Side-chain replacements in a minibinder directed against a corrinoid adenosyltransferase

Target, a corrinoid adenosyltransferase from Chloroflexota (possibly one domain of the protein): MTTFYTRKGDQGYTDLLGGRVAKYDARPEAFGTIDEATAQIGYARAISSSERTAAILVDVQRDLYLMMAELAFATDMQQDRYHIAQEQLDRIEAETDRLSEDVPLPPHFILPGDTVPGAALDVARTVVRRAERLVVKLFHEEEVSNELVPAYLNRLSSLLFILGRFEDQQAGITPTRAKQD

Starting minibinder, 71 residues: GVSDEELAKLTDDELVLGAIQYIIRAYLDALDDDDELEEANIQLAKDYIRKYEKRNPGDVELIEILQGFVQ

In the starting complex, binder helix 2 lay across a largely nonpolar target surface that included P28, F31, Y65, M68, A69 and A72, and reached the loop residue Y82. Binder helix 4 rested against the target loop carrying F73 and M77. All structures were computed and all binding outcomes inferred from them; nothing was measured. Each design was compared with the parent sequence, meaning the best one found up to that point. All replacements were in the binder.

Q21->Y likely made the binder tighter than the starting sequence. In helix 2, Q21 had touched only target Y65. The tyrosine kept that contact, packed against target M68 and D35, and hydrogen-bonded to D35. Binder R25 also gained a salt bridge to D35, while binder L17 and L28 reached target L66 and P28. A ring tipped with a hydroxyl appeared to suit this spot, where nonpolar surface adjoined a carboxylate. This design became the parent sequence.

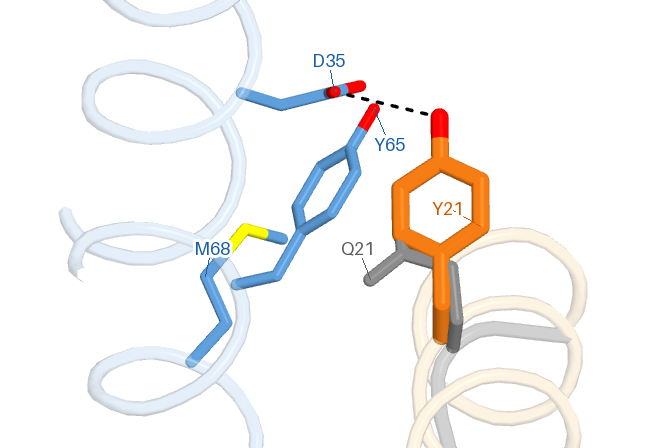
Q21->Y beside target D35, Y65 and M68, with the old side chain in gray, the new one in orange and target residues in blue. Dashes in these pictures mark polar contacts in a single prediction; a bond that most other predictions lack is treated as absent in the text.

The binder was next modified by R25->K, E38->K and Q71->K, and its predicted affinity held steady. K25 preserved the salt bridge to target D35, suggesting that either cation could serve. Position 38 had no persistent contact before or after, and K71 only grazed target D15. Binder Y21 lost its hydrogen bond, while binder F69 gained a backbone hydrogen bond to target L17. The replacements were not retained.

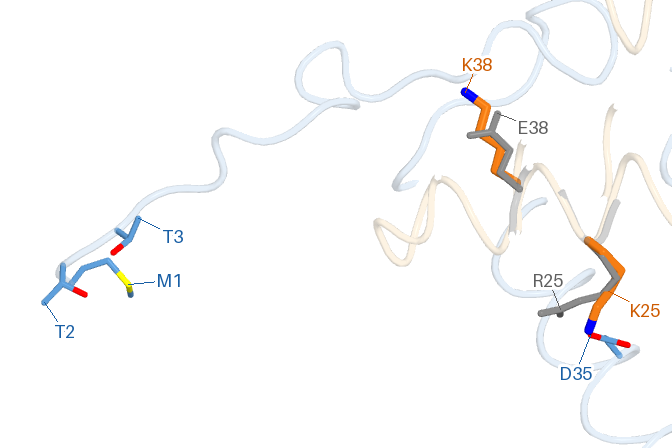
E38->K and R25->K, shown with target M1, T2, T3 and D35.

A design combining Y27->V, E38->A and F69->L was compared with the parent sequence, and its predicted binding was judged equivalent. Y27 had covered target L16, V21, P28 and F31; in a shifted pose, the smaller valine met T14, L16 and L17. A38 picked up target F4. L69 lost the contact with target F73 but formed a backbone hydrogen bond to target L17. Gains and losses may have cancelled, and the parent sequence was kept.

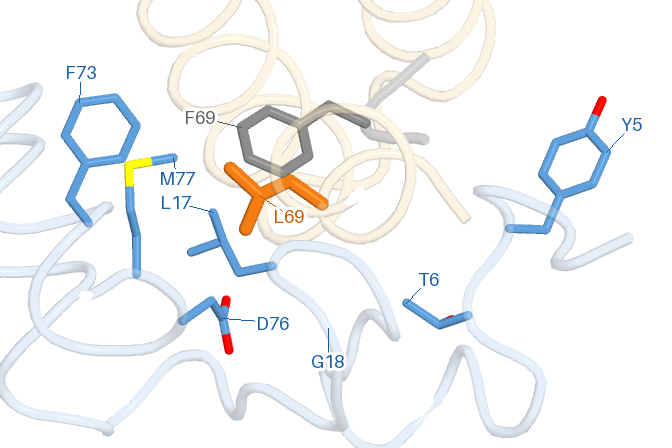
F69->L among target residues including L17, G18, F73 and M77.

Q71->S likely left the binder neither tighter nor looser. Neither side chain at the binder's C-terminus engaged the target consistently, so there was presumably little to gain or lose. Q71 was kept.

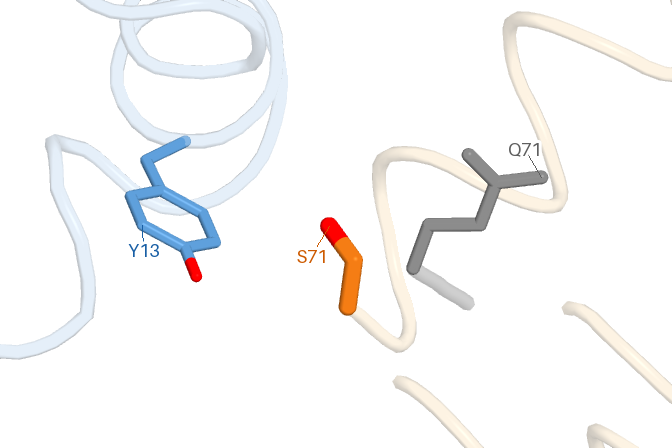
Q71->S, shown with target Y13.

When Y21->L was introduced, predicted affinity fell. Leucine touched only target Y65, giving up the hydrogen bond to D35 and the packing against D35 and M68. The contacts of binder L17 with target L66 and of binder L28 with target P28 also disappeared. Leucine thus resembled the original glutamine, suggesting that the position needed the reach or hydroxyl of tyrosine beyond simple hydrophobicity. Y21 stayed.

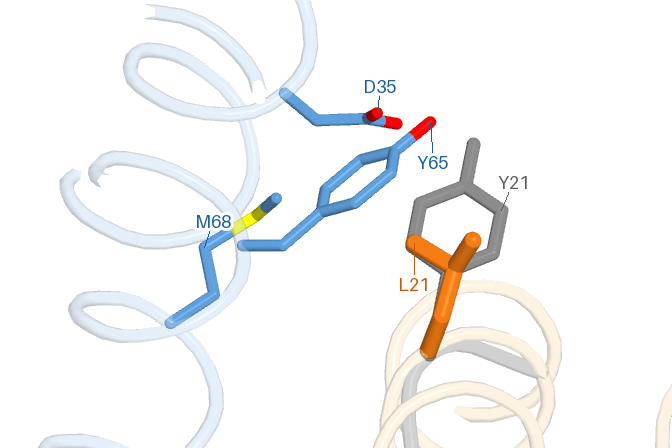
Y21->L beside target D35, Y65 and M68.

The design carrying Y27->R, L28->K and F69->H was predicted to bind worse than the parent sequence. Y27 and L28 had both covered target P28 and F31, and F69 had lain against target L17 and F73. Afterwards the pose shifted, R27 merely brushed target A72, and K28 and H69 found no lasting partners. Charged or polar groups probably suited these nonpolar patches poorly, although their separate effects could not be resolved. The design was set aside.

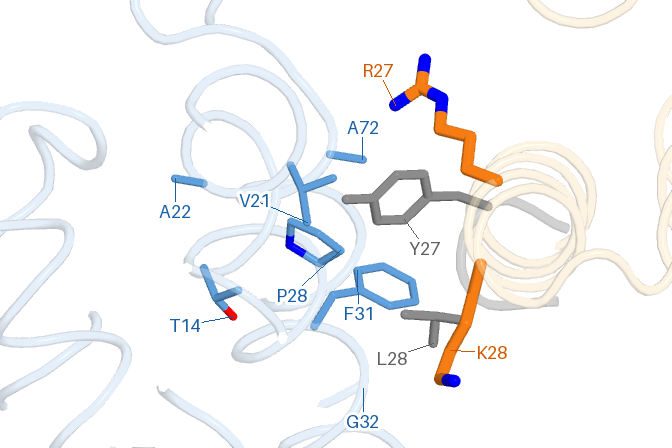
Y27->R and L28->K with target residues including V21, P28, F31 and A72.

L17->A likely made the binder much looser. The leucine, in helix 2, had packed against target L66 and Y82. With alanine, no reliable bound arrangement was obtained, so new contacts could not be described. So large an effect from removing three carbons suggested that this leucine anchored the helix, and it was kept.

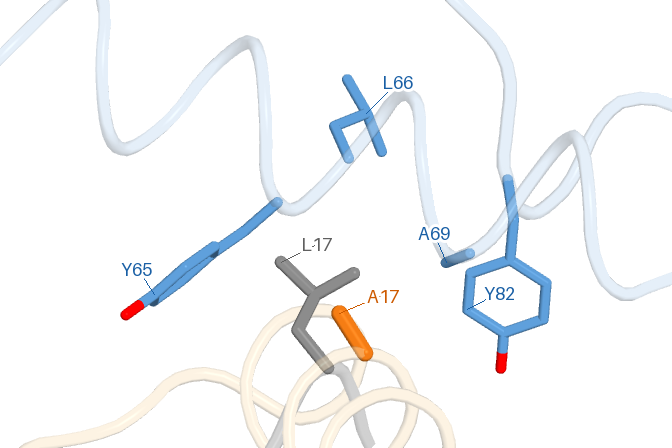
L17->A, shown with target Y65, L66, A69 and Y82.

With L31->M, the computed affinity was essentially unchanged. L31, toward the end of helix 2, had touched target K23 and P28, whereas methionine touched only K23. A flexible nonpolar chain seemed to be tolerated without offering an advantage, and the parent sequence stood.

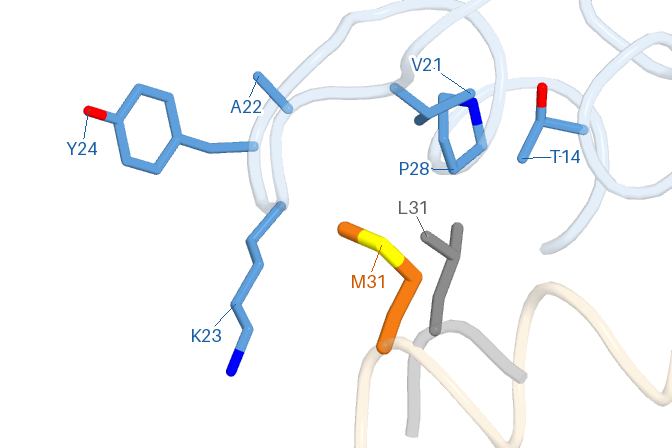
L31->M near target residues including V21, K23 and P28.

The Y52->F design was judged equivalent to the parent sequence in predicted binding. Y52, in helix 3, had made only glancing contact with target R81, and phenylalanine made no regular contact. The hydroxyl apparently contributed little to the interface. The replacement was not adopted.

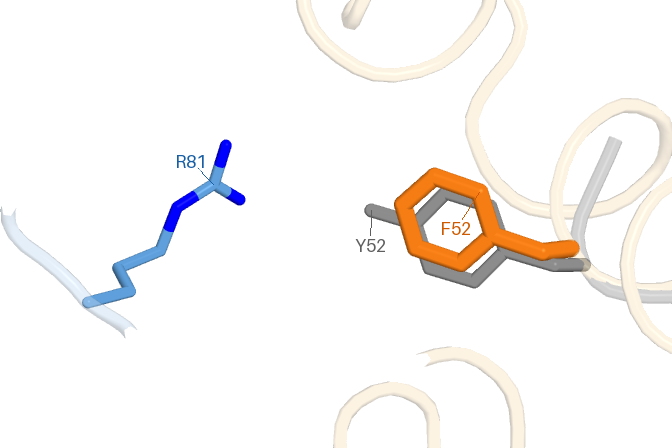
Y52->F, shown with target R81.

Together, L17->H, I23->T and I24->L likely made the binder far looser. H17 still touched target Y82 and gained packing and a backbone hydrogen bond with Y65, but it lost L66. T23 was marginal to the interface, as I23 had been, and L24 kept the contacts of I24 with target F31, M68 and A72. Binder Y27 and L28 both lost target F31. Given the alanine result, position 17 was the likeliest cause, though it was not isolated here. None of the three was retained.

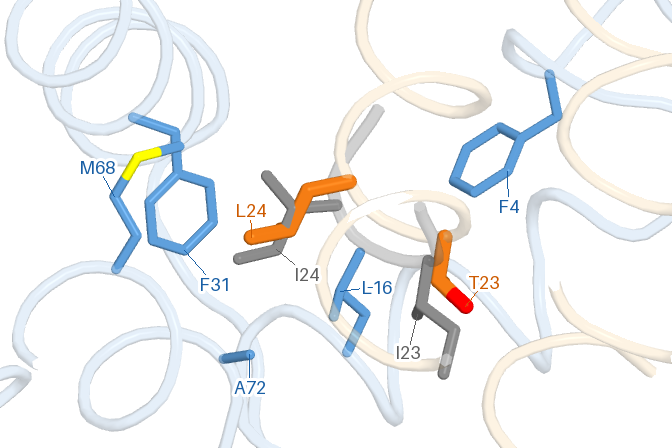
I24->L and I23->T with target F4, L16, F31, M68 and A72.

The binder was then modified by F69->W, and its predicted affinity rose. In helix 4, phenylalanine had packed against target L17 and F73; tryptophan kept F73 and exchanged L17 for A72. The broader ring may have covered this nonpolar patch more fully, consistent with the lack of gain in the designs containing the smaller leucine or histidine. This design became the parent sequence.

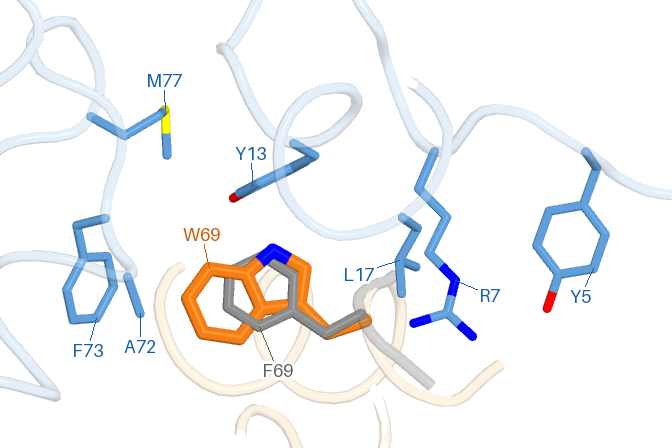
F69->W among target residues including L17, A72, F73 and M77.

A design with L17->K, Y52->N and I65->M was predicted to bind far worse than the parent sequence. K17 retained target Y82 but lost L66, N52 lost the faint contact with target R81, and M65 kept target M77 but lost F73. The pose moved, and binder Y21 lost both its hydrogen bond to target D35 and its contact with M68. A charge at the nonpolar position 17 was a plausible cause, though the other replacements may have contributed. The design was discarded.

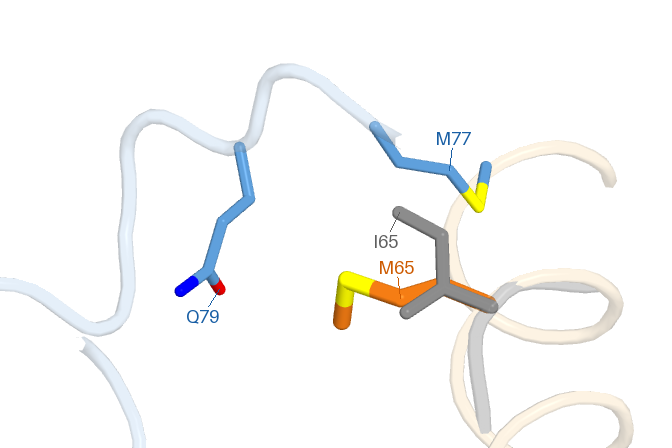
I65->M with target M77 and Q79, the old binder overlaid on the new pose.

V16->L, E61->L and I65->K together likely made the binder looser. Binder L16 added target R81 to the existing contact with Y82, and L61 came only lightly against target M77, which E61 had not engaged. K65 kept M77 but lost target F73, and the pose shifted. Losing nonpolar contact with F73 may have outweighed the small additions. The parent sequence was kept.

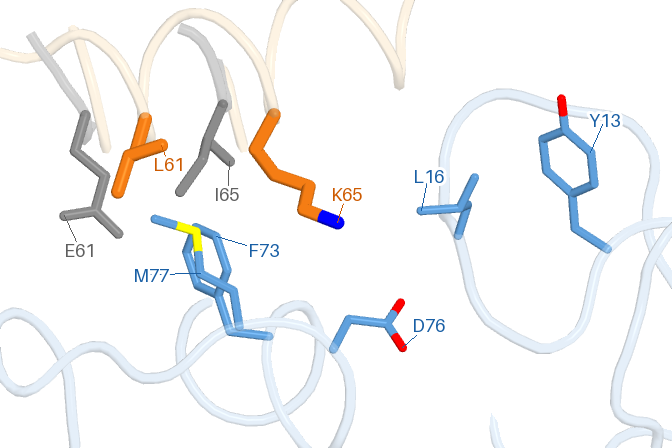
I65->K and E61->L near target residues including F73, D76 and M77.

On introduction of I20->V, D33->G and I65->L, the modelled affinity rose. V20 kept the contacts with target A69 and F73, and loop position 33 remained without a steady partner. L65 released target M77 but, unlike methionine and lysine, held on to F73. The pose shifted so that binder I23 met target F4, and binder Y27 traded target L16 and L17 for F4 and Y5. This packing against the target's N-terminal segment may have explained the gain, which could not be assigned to any one replacement. All three entered the parent sequence.

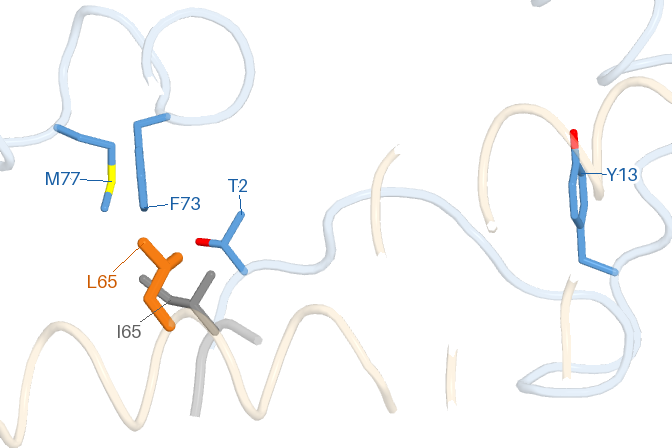
I65->L, shown with target T2, Y13, F73 and M77.

The L31->I design was judged worse than the parent sequence in predicted binding. Leucine now touched target G19, K23 and P28, whereas isoleucine reached only P28. The pose shifted, and binder I23 and Y27 lost their contacts with the target's N-terminal segment. Branching close to the backbone may have fitted less well than leucine or the methionine tolerated in an earlier parent sequence. L31 was kept.

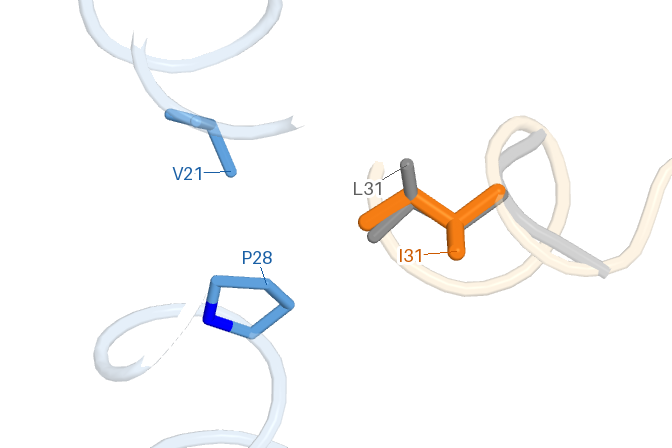
L31->I with target V21 and P28, the old binder overlaid on the new pose.

The best design overall carried I20->V, Q21->Y, D33->G, I65->L and F69->W. It was predicted to bind far better than the starting minibinder, with a confidently modelled interface.

Final sequence: GVSDEELAKLTDDELVLGAVYYIIRAYLDALDGDDELEEANIQLAKDYIRKYEKRNPGDVELIELLQGWVQ

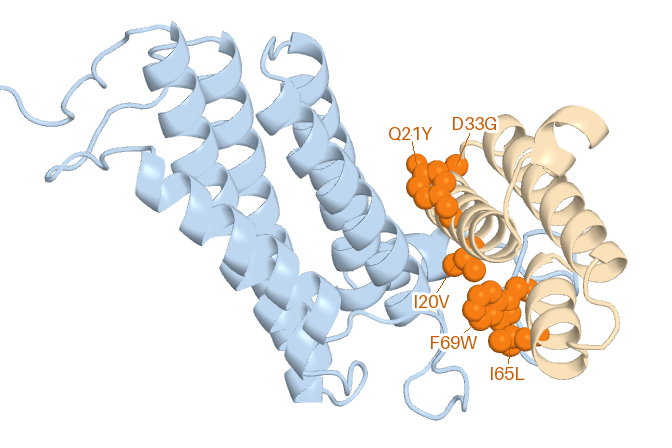
The whole final complex, with the target in pale blue, the binder in pale orange and side chains that differ from the start as orange spheres.

For this target, the predictions favored a nonpolar stripe along binder helix 2: leucine at 17 against target L66 and Y82, aliphatic residues at 20 and 24 over target A69, F73, F31 and M68, and Y27, L28 and L31 around target P28. Tyrosine was preferred at 21, where it could both pack and hydrogen-bond to target D35, with a cation at 25 pairing with the same carboxylate. In helix 4, the favored combination was leucine at 65 and tryptophan at 69, both against target F73. In the final model, salt bridges bordered this core, joining binder D32, D35, E38, E39 and D59 to target K23, K8, R7 and R81, although their contributions were not tested individually. Positions 52 and 71 were indifferent to the replacements tried singly. The predictions argued against a small, polar or charged residue at 17, leucine at 21 and isoleucine at 31, and, less directly, against charged or polar residues at 27, 28, 65 and 69.